# Mutations in a nanobody designed against a Planctomycetia globin

The target was a globin domain-containing protein from Planctomycetia.

Target sequence: MMNIHQSLQRILEAKDQLASMFYEHFLTQYPEYRPLFDRVDFSRQQVLLTTTLMIVERFDSSPSPAVEQYLQYLGTKHHQLEIPRFAFDQWIEAMLTTMQRFHGDDWSEDLAQQWRAAIENARDRMFQGYEERMTV

Starting nanobody (the binder, numbered sequentially): QVQLQESGGGLVQAGGSLRLSCAASGRTFSIINVAWFRQTPGKEREFVAAINWILGITLYADSVKGRLTISRGNAKNTVSLQMNVLKPDDTAVYYCAAISIEDLDIKDYWGQGTQVTVSS

Computed backbone of the complex, before any changes:
Amino acid sequence: MMNIHQSLQRILEAKDQLASMFYEHFLTQYPEYRPLFDRVDFSRQQVLLTTTLMIVERFDSSPSPAVEQYLQYLGTKHHQLEIPRFAFDQWIEAMLTTMQRFHGDDWSEDLAQQWRAAIENARDRMFQGYEERMTV
Amino acid sequence: QVQLQESGGGLVQAGGSLRLSCAASGRTFSIINVAWFRQTPGKEREFVAAINWILGITLYADSVKGRLTISRGNAKNTVSLQMNVLKPDDTAVYYCAAISIEDLDIKDYWGQGTQVTVSS
């Protein structure tokens, strides 16, 4: 069946489709996060989201200090925006729901577990940006 | 593919300044992030500073507290690390690292390092 790398390839080949689906779902379910996007170019935000998924998959398959530091950078940025840690769990569930809808019949419990583990590991590395002494 | 070459290292007295440069060649349009790391013998590599290639946003380790400044260099496809008020503790090999997006994949690249030695 499809693995995380193949799932990511299909997501990237569909360009903005998954990112569009995600933000519609996420911001409908959690309207309290809409102000974070008030002055955001959504085309750029969609690219940043798919880039983040690429980093997550790379961190899961073959981490390196440079990839790890990028995740810590992302964590520091979210901390500066005062995003609470529980929002990451809300993000994860919304993303997995979105991926299920995107992949349809090719989605499996095994693929869901692979993505969840990868995203949770990346989240944990991002949380070091909440705790570390880093400055912007 | 991306190649990175550091330059600008050397010997300097405490309180002095150095400017390191990282020149990128190859598929440089794919770079999304460039970071400097440093390493002393017997220790793991330590993050120093990073710049997001697309957004221009910078990040610094607290240990370098405004003494070091990362920026785009004057030459195309370069990143600079301006190092001021140098201390003996800044003595290390400094490495440039890049993350790029290539063929729907994330790649990282490293230079060979440049030695910085700060004498007391």

All structures and binding effects described here were predicted, and no nanobody was made or assayed.

## Round 1: D105M and I106H

With D105M and I106H in CDR3, the modelled interface deteriorated sharply, and the starting design remained the reference. D105 had sat near the like-charged target E57, while I106 had rested against target M54, I55 and R58, with a backbone hydrogen bond to R58. The variant could not be placed reliably. Polar histidine may have suited this largely nonpolar patch poorly, although the two effects were not separated.

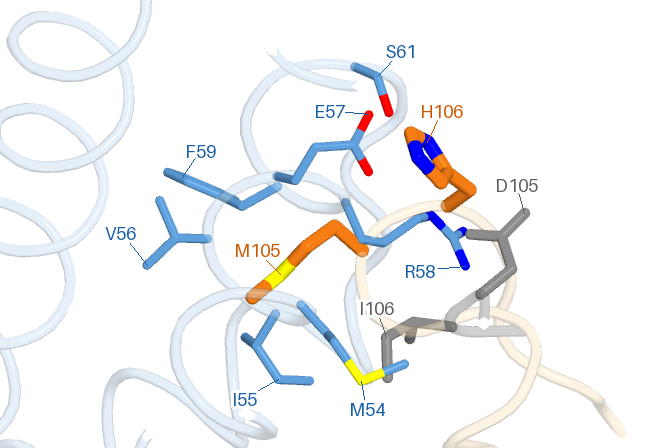
I106H and D105M overlaid on the earlier pose near target M54, I55, E57 and R58, with old side chains gray, new ones orange and target residues blue. Here and below, any dashes link polar atoms that lie close in one sampled model; a bond that most other predictions lack is treated as absent in the text.

## Round 2: A97W

A97W, at the base of CDR3, caused a large deterioration and was discarded. The alanine had only grazed target A66, and the tryptophan variant had no dependable pose, suggesting too little room for an indole ring.

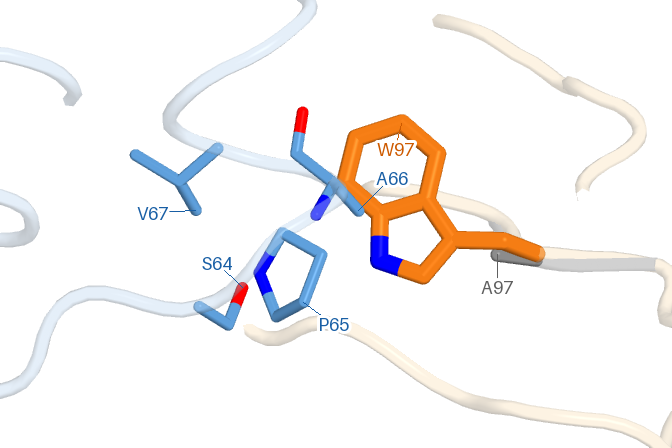
A97W overlaid on the earlier pose beside target S64, P65, A66 and V67.

## Round 3: L55D and I99Y

Combining L55D in CDR2 with I99Y in CDR3 made the modelled interface worse, and neither was kept. L55 had leaned on target R44, and I99 on target A66, V67 and Y70. The variant's placement was uncertain, so no salt bridge between D55 and R44 could be established. Either mutation might have disrupted nonpolar packing.

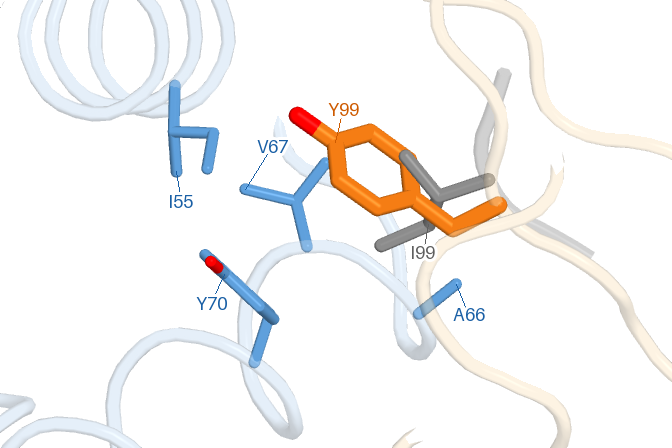
I99Y with target I55, A66, V67 and Y70.

## Round 4: I54F

I54F in CDR2 left the modelled interface essentially unchanged, and the reference stood. The I54 backbone had hydrogen-bonded to target R44, whereas F54 made no persistent target contact, implying that the bond contributed little.

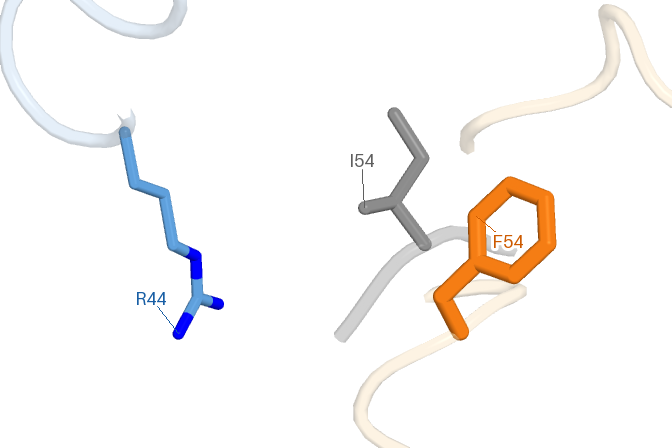
I54F beside target R44.

## Round 5: L59Y and D108S

The modelled interface deteriorated with L59Y and D108S, which were dropped. L59 in CDR2 had contacted target Y73, T76 and M134. D108 in CDR3 had formed a salt bridge with target R58 and a hydrogen bond with target S64. No reliable pose emerged. Serine cannot form that salt bridge, but the bulkier tyrosine could also have been responsible.

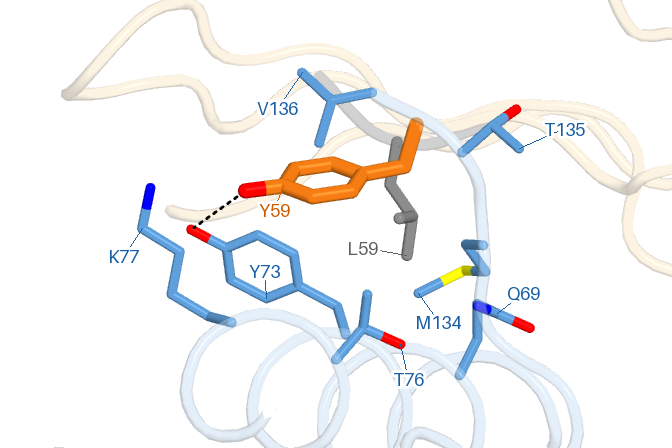
L59Y among target Y73, T76, M134 and neighbouring residues.

## Round 6: N33Q

N33Q in CDR1 improved the modelled interface greatly and gave a new reference. Like the asparagine, Q33 lay against target Y70, but it also hydrogen-bonded to the backbone of target A66. The extra methylene probably brought the amide within reach. CDR2 gained packing as well, with N52, I54 and L55 meeting target Y70, L48 and Y73, respectively.

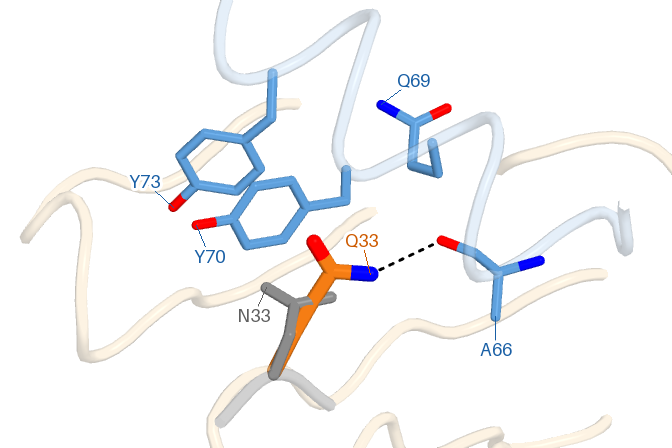
N33Q with target A66, Q69, Y70 and Y73.

## Round 7: I51F and D105A

A large deterioration followed I51F and D105A, and both were set aside. I51 in CDR2 had brushed target Y73, but F51 held no lasting contact. A105 shed the negative charge near target E57 and only skimmed target M54. Elsewhere, Q33 lost its bond to target A66, and binder A50 and N52 lost their packing with target Y73 and Y70. The phenyl ring may have displaced CDR2, though it was not tested alone.

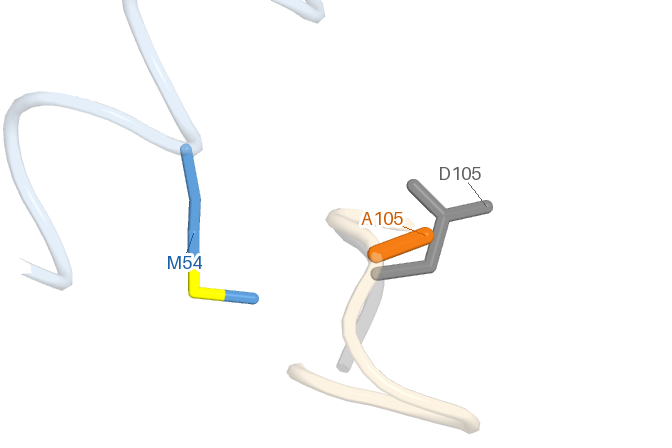
D105A beside target M54.

## Round 8: I99F and D108Y

Under I99F and D108Y, the modelled interface deteriorated severely, leaving the reference in place. The variant had no trustworthy pose. A ring at position 99 may have crowded target A66 and V67, where isoleucine had fitted, and tyrosine lacked the charge that had paired D108 with target R58. Either explanation was consistent with rounds 3 and 5.

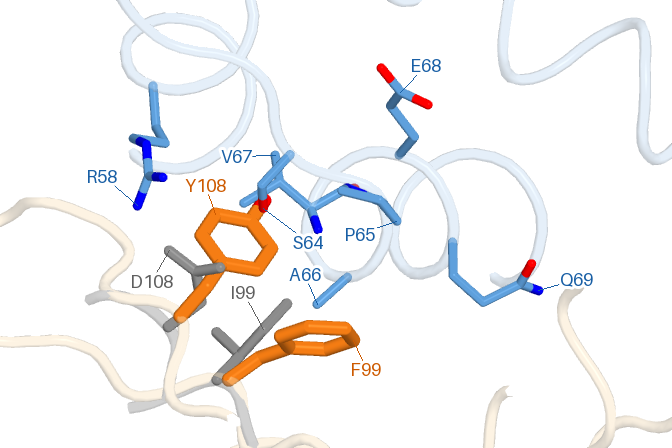
D108Y and I99F overlaid on the earlier pose near target R58, S64, A66 and V67.

## Round 9: T58V and L59H

The CDR2 pair T58V and L59H made the modelled interface much worse and was not retained. T58 had bonded to target Y73 through its backbone, and L59 had lain against target Y73 and T76. The variant could not be positioned with confidence. Valine could in principle keep a backbone bond, so suspicion fell on the ring at position 59, as in round 5, without proof.

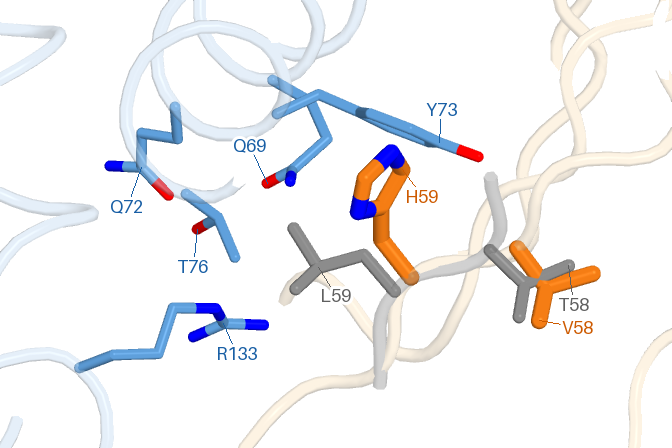
L59H and T58V overlaid on the earlier pose near target Q69, Y73 and T76.

## Round 10: L104N

L104N in CDR3 improved the modelled interface and was carried forward. Both residues made a backbone hydrogen bond to target Q9 and touched target L12, so the contacts did not explain the gain. A small polar side chain may have been better suited to a partly exposed site.

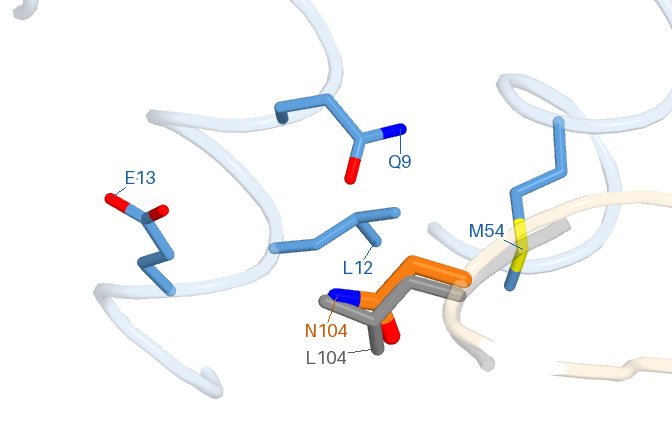
L104N with target Q9, L12, E13 and M54.

## Round 11: L55I and N104P

With L55I and N104P, the modelled interface deteriorated markedly, and the reference was kept. L55 had contacted target Y70, Y73 and L74, with a backbone hydrogen bond to target K77. I55 instead lay against L48, Y73 and K77 without that bond. P104 lost the backbone bond to target Q9 and only grazed Q9, L12 and M54, possibly because proline restricts the loop and lacks an amide hydrogen.

Binder F37 gained contact with target Q69, but Q33 lost its bond to target A66, and binder I32 and I99 parted from target Y70 and V67, respectively.

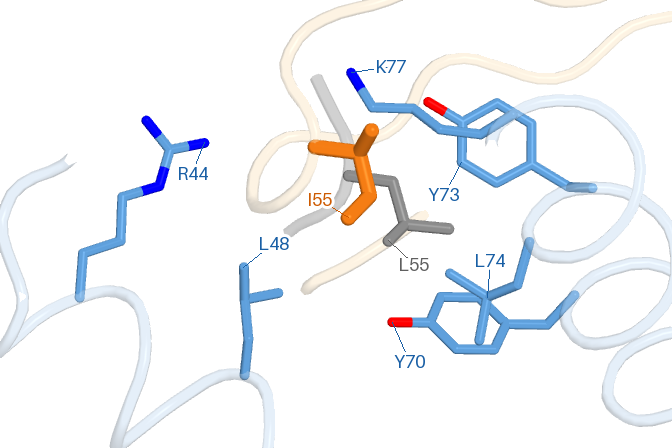
L55I among target L48, Y70, Y73, L74 and K77.

## Round 12: I54L

I54L made no appreciable difference to the modelled interface and was not adopted. Leucine preserved the backbone bond to target R44 and the contact with target L48, and also reached target T51. Together with round 4, this suggested that position 54 tolerated different hydrophobic shapes.

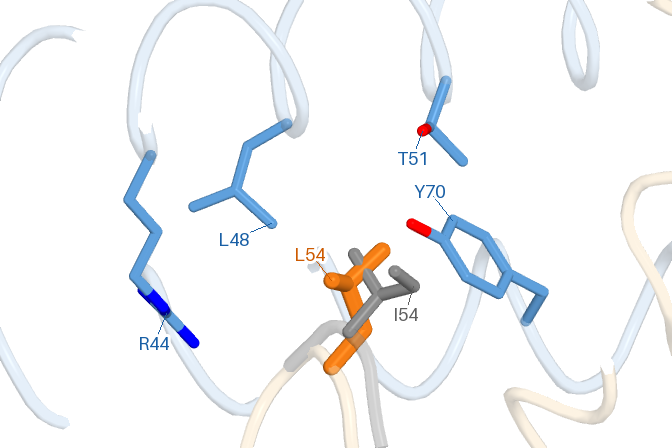
L54, introduced by I54L, with target R44, L48, T51 and Y70.

## Round 13: L55M and I99Q

The modelled interface deteriorated steeply with L55M and I99Q, and neither was carried on. No dependable pose was found. Flexible methionine may have fitted target Y70, Y73 and L74 less well than leucine, or glutamine's polar amide may have been unfavorable against target A66 and V67.

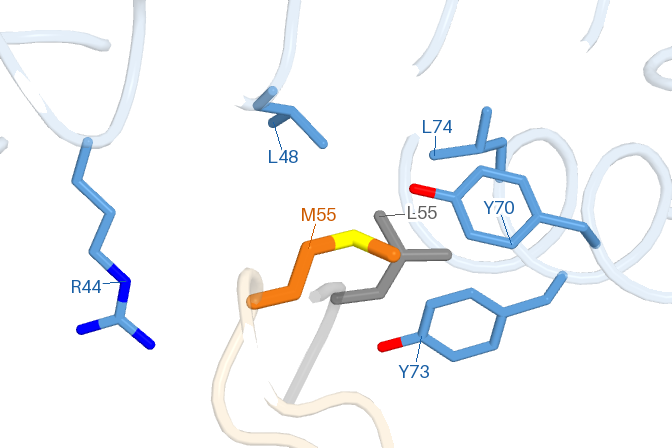
L55M near target Y70, Y73 and L74.

## Round 14: N52Y and I99L

N52Y and I99L together improved the modelled interface, and this variant became the reference. In CDR2, Y52 kept the asparagine's contacts with target Y70 and Y73 and added a hydrogen bond to target Q69. L99 retained target A66 and V67 and also reached Y70, while Q33 gained a bond to the Y70 backbone.

These gains apparently outweighed the loss of the I54 bond to target R44 and of L55 packing with target Y73 and L74. Neither mutation could be credited individually.

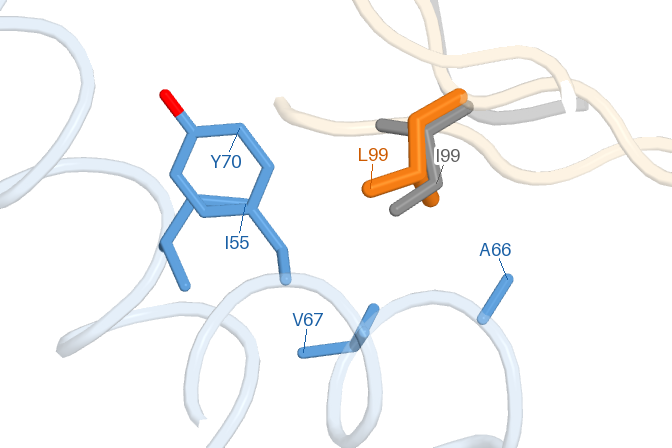
I99L with target I55, A66, V67 and Y70.

## Round 15: D105E and D108E

D105E and D108E brought an improvement in the modelled interface, and both were kept. E105 lightly touched target H5 and M54, without the aspartate's close approach to target E57. E108 preserved the salt bridge to target R58 and the hydrogen bond to S64, and added packing against A66. Binder L59 also gained contact with target V136. The longer side chains plausibly positioned the same charges better, though their contributions were not separated.

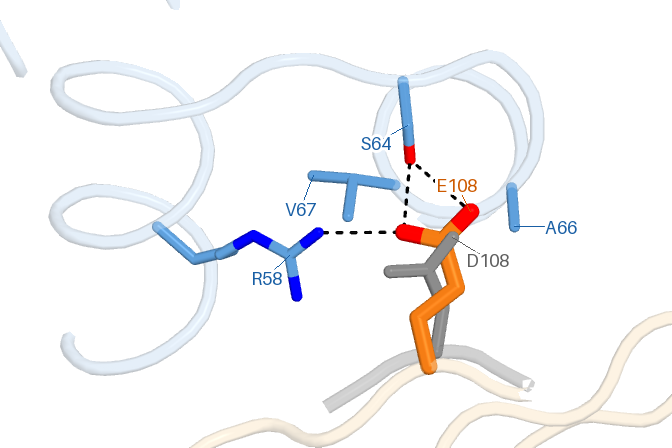
D108E with target R58, S64, A66 and V67.

## Final design and target preferences

The best design overall carried N33Q, N52Y, I99L, L104N, D105E and D108E. Its interface was predicted with confidence and was greatly improved over the start.

Final nanobody: QVQLQESGGGLVQAGGSLRLSCAASGRTFSIIQVAWFRQTPGKEREFVAAIYWILGITLYADSVKGRLTISRGNAKNTVSLQMNVLKPDDTAVYYCAALSIEDNEIKEYWGQGTQVTVSS

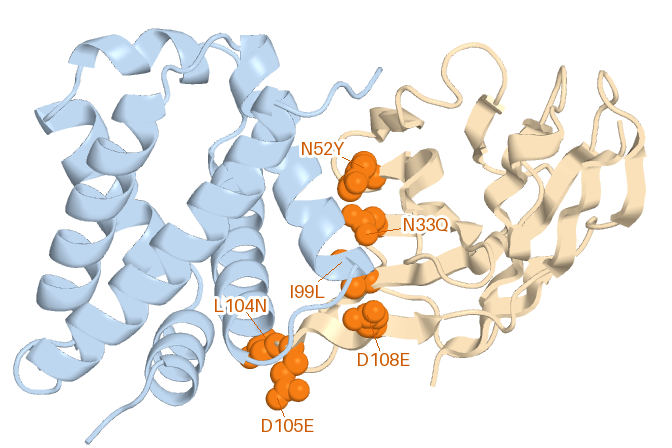
The final complex, with the target pale blue, the binder pale orange and side chains that differ from the start as orange spheres.

The predictions favored close coverage of the target's helical surface from P65 to Y73. The clearest gain came from glutamine at binder position 33, which reached the backbone there. Tyrosine at 52 beside target Q69, Y70 and Y73, and leucine at 99 against target A66 and V67, were favored as a pair. Framework F37, F47 and W110 supplied further aromatic packing.

Around this core, the models favored an acidic residue at binder position 108 for target R58 and S64, with glutamate at both 105 and 108 faring best, and asparagine at 104 near target L12. Binder I101 and I106 covered target M54, while L59 and the Y60 backbone held the target's C-terminal loop. Position 54 was permissive among the hydrophobic residues tried.

The predictions argued most directly against tryptophan at binder position 97. Rings at 51, 59, 99 or 106, glutamine at 99, valine at 58, proline at 104, replacement of L55 and loss of the charge at 105 or 108 also appeared unfavorable, but only in paired mutations, so each remained a tentative caution.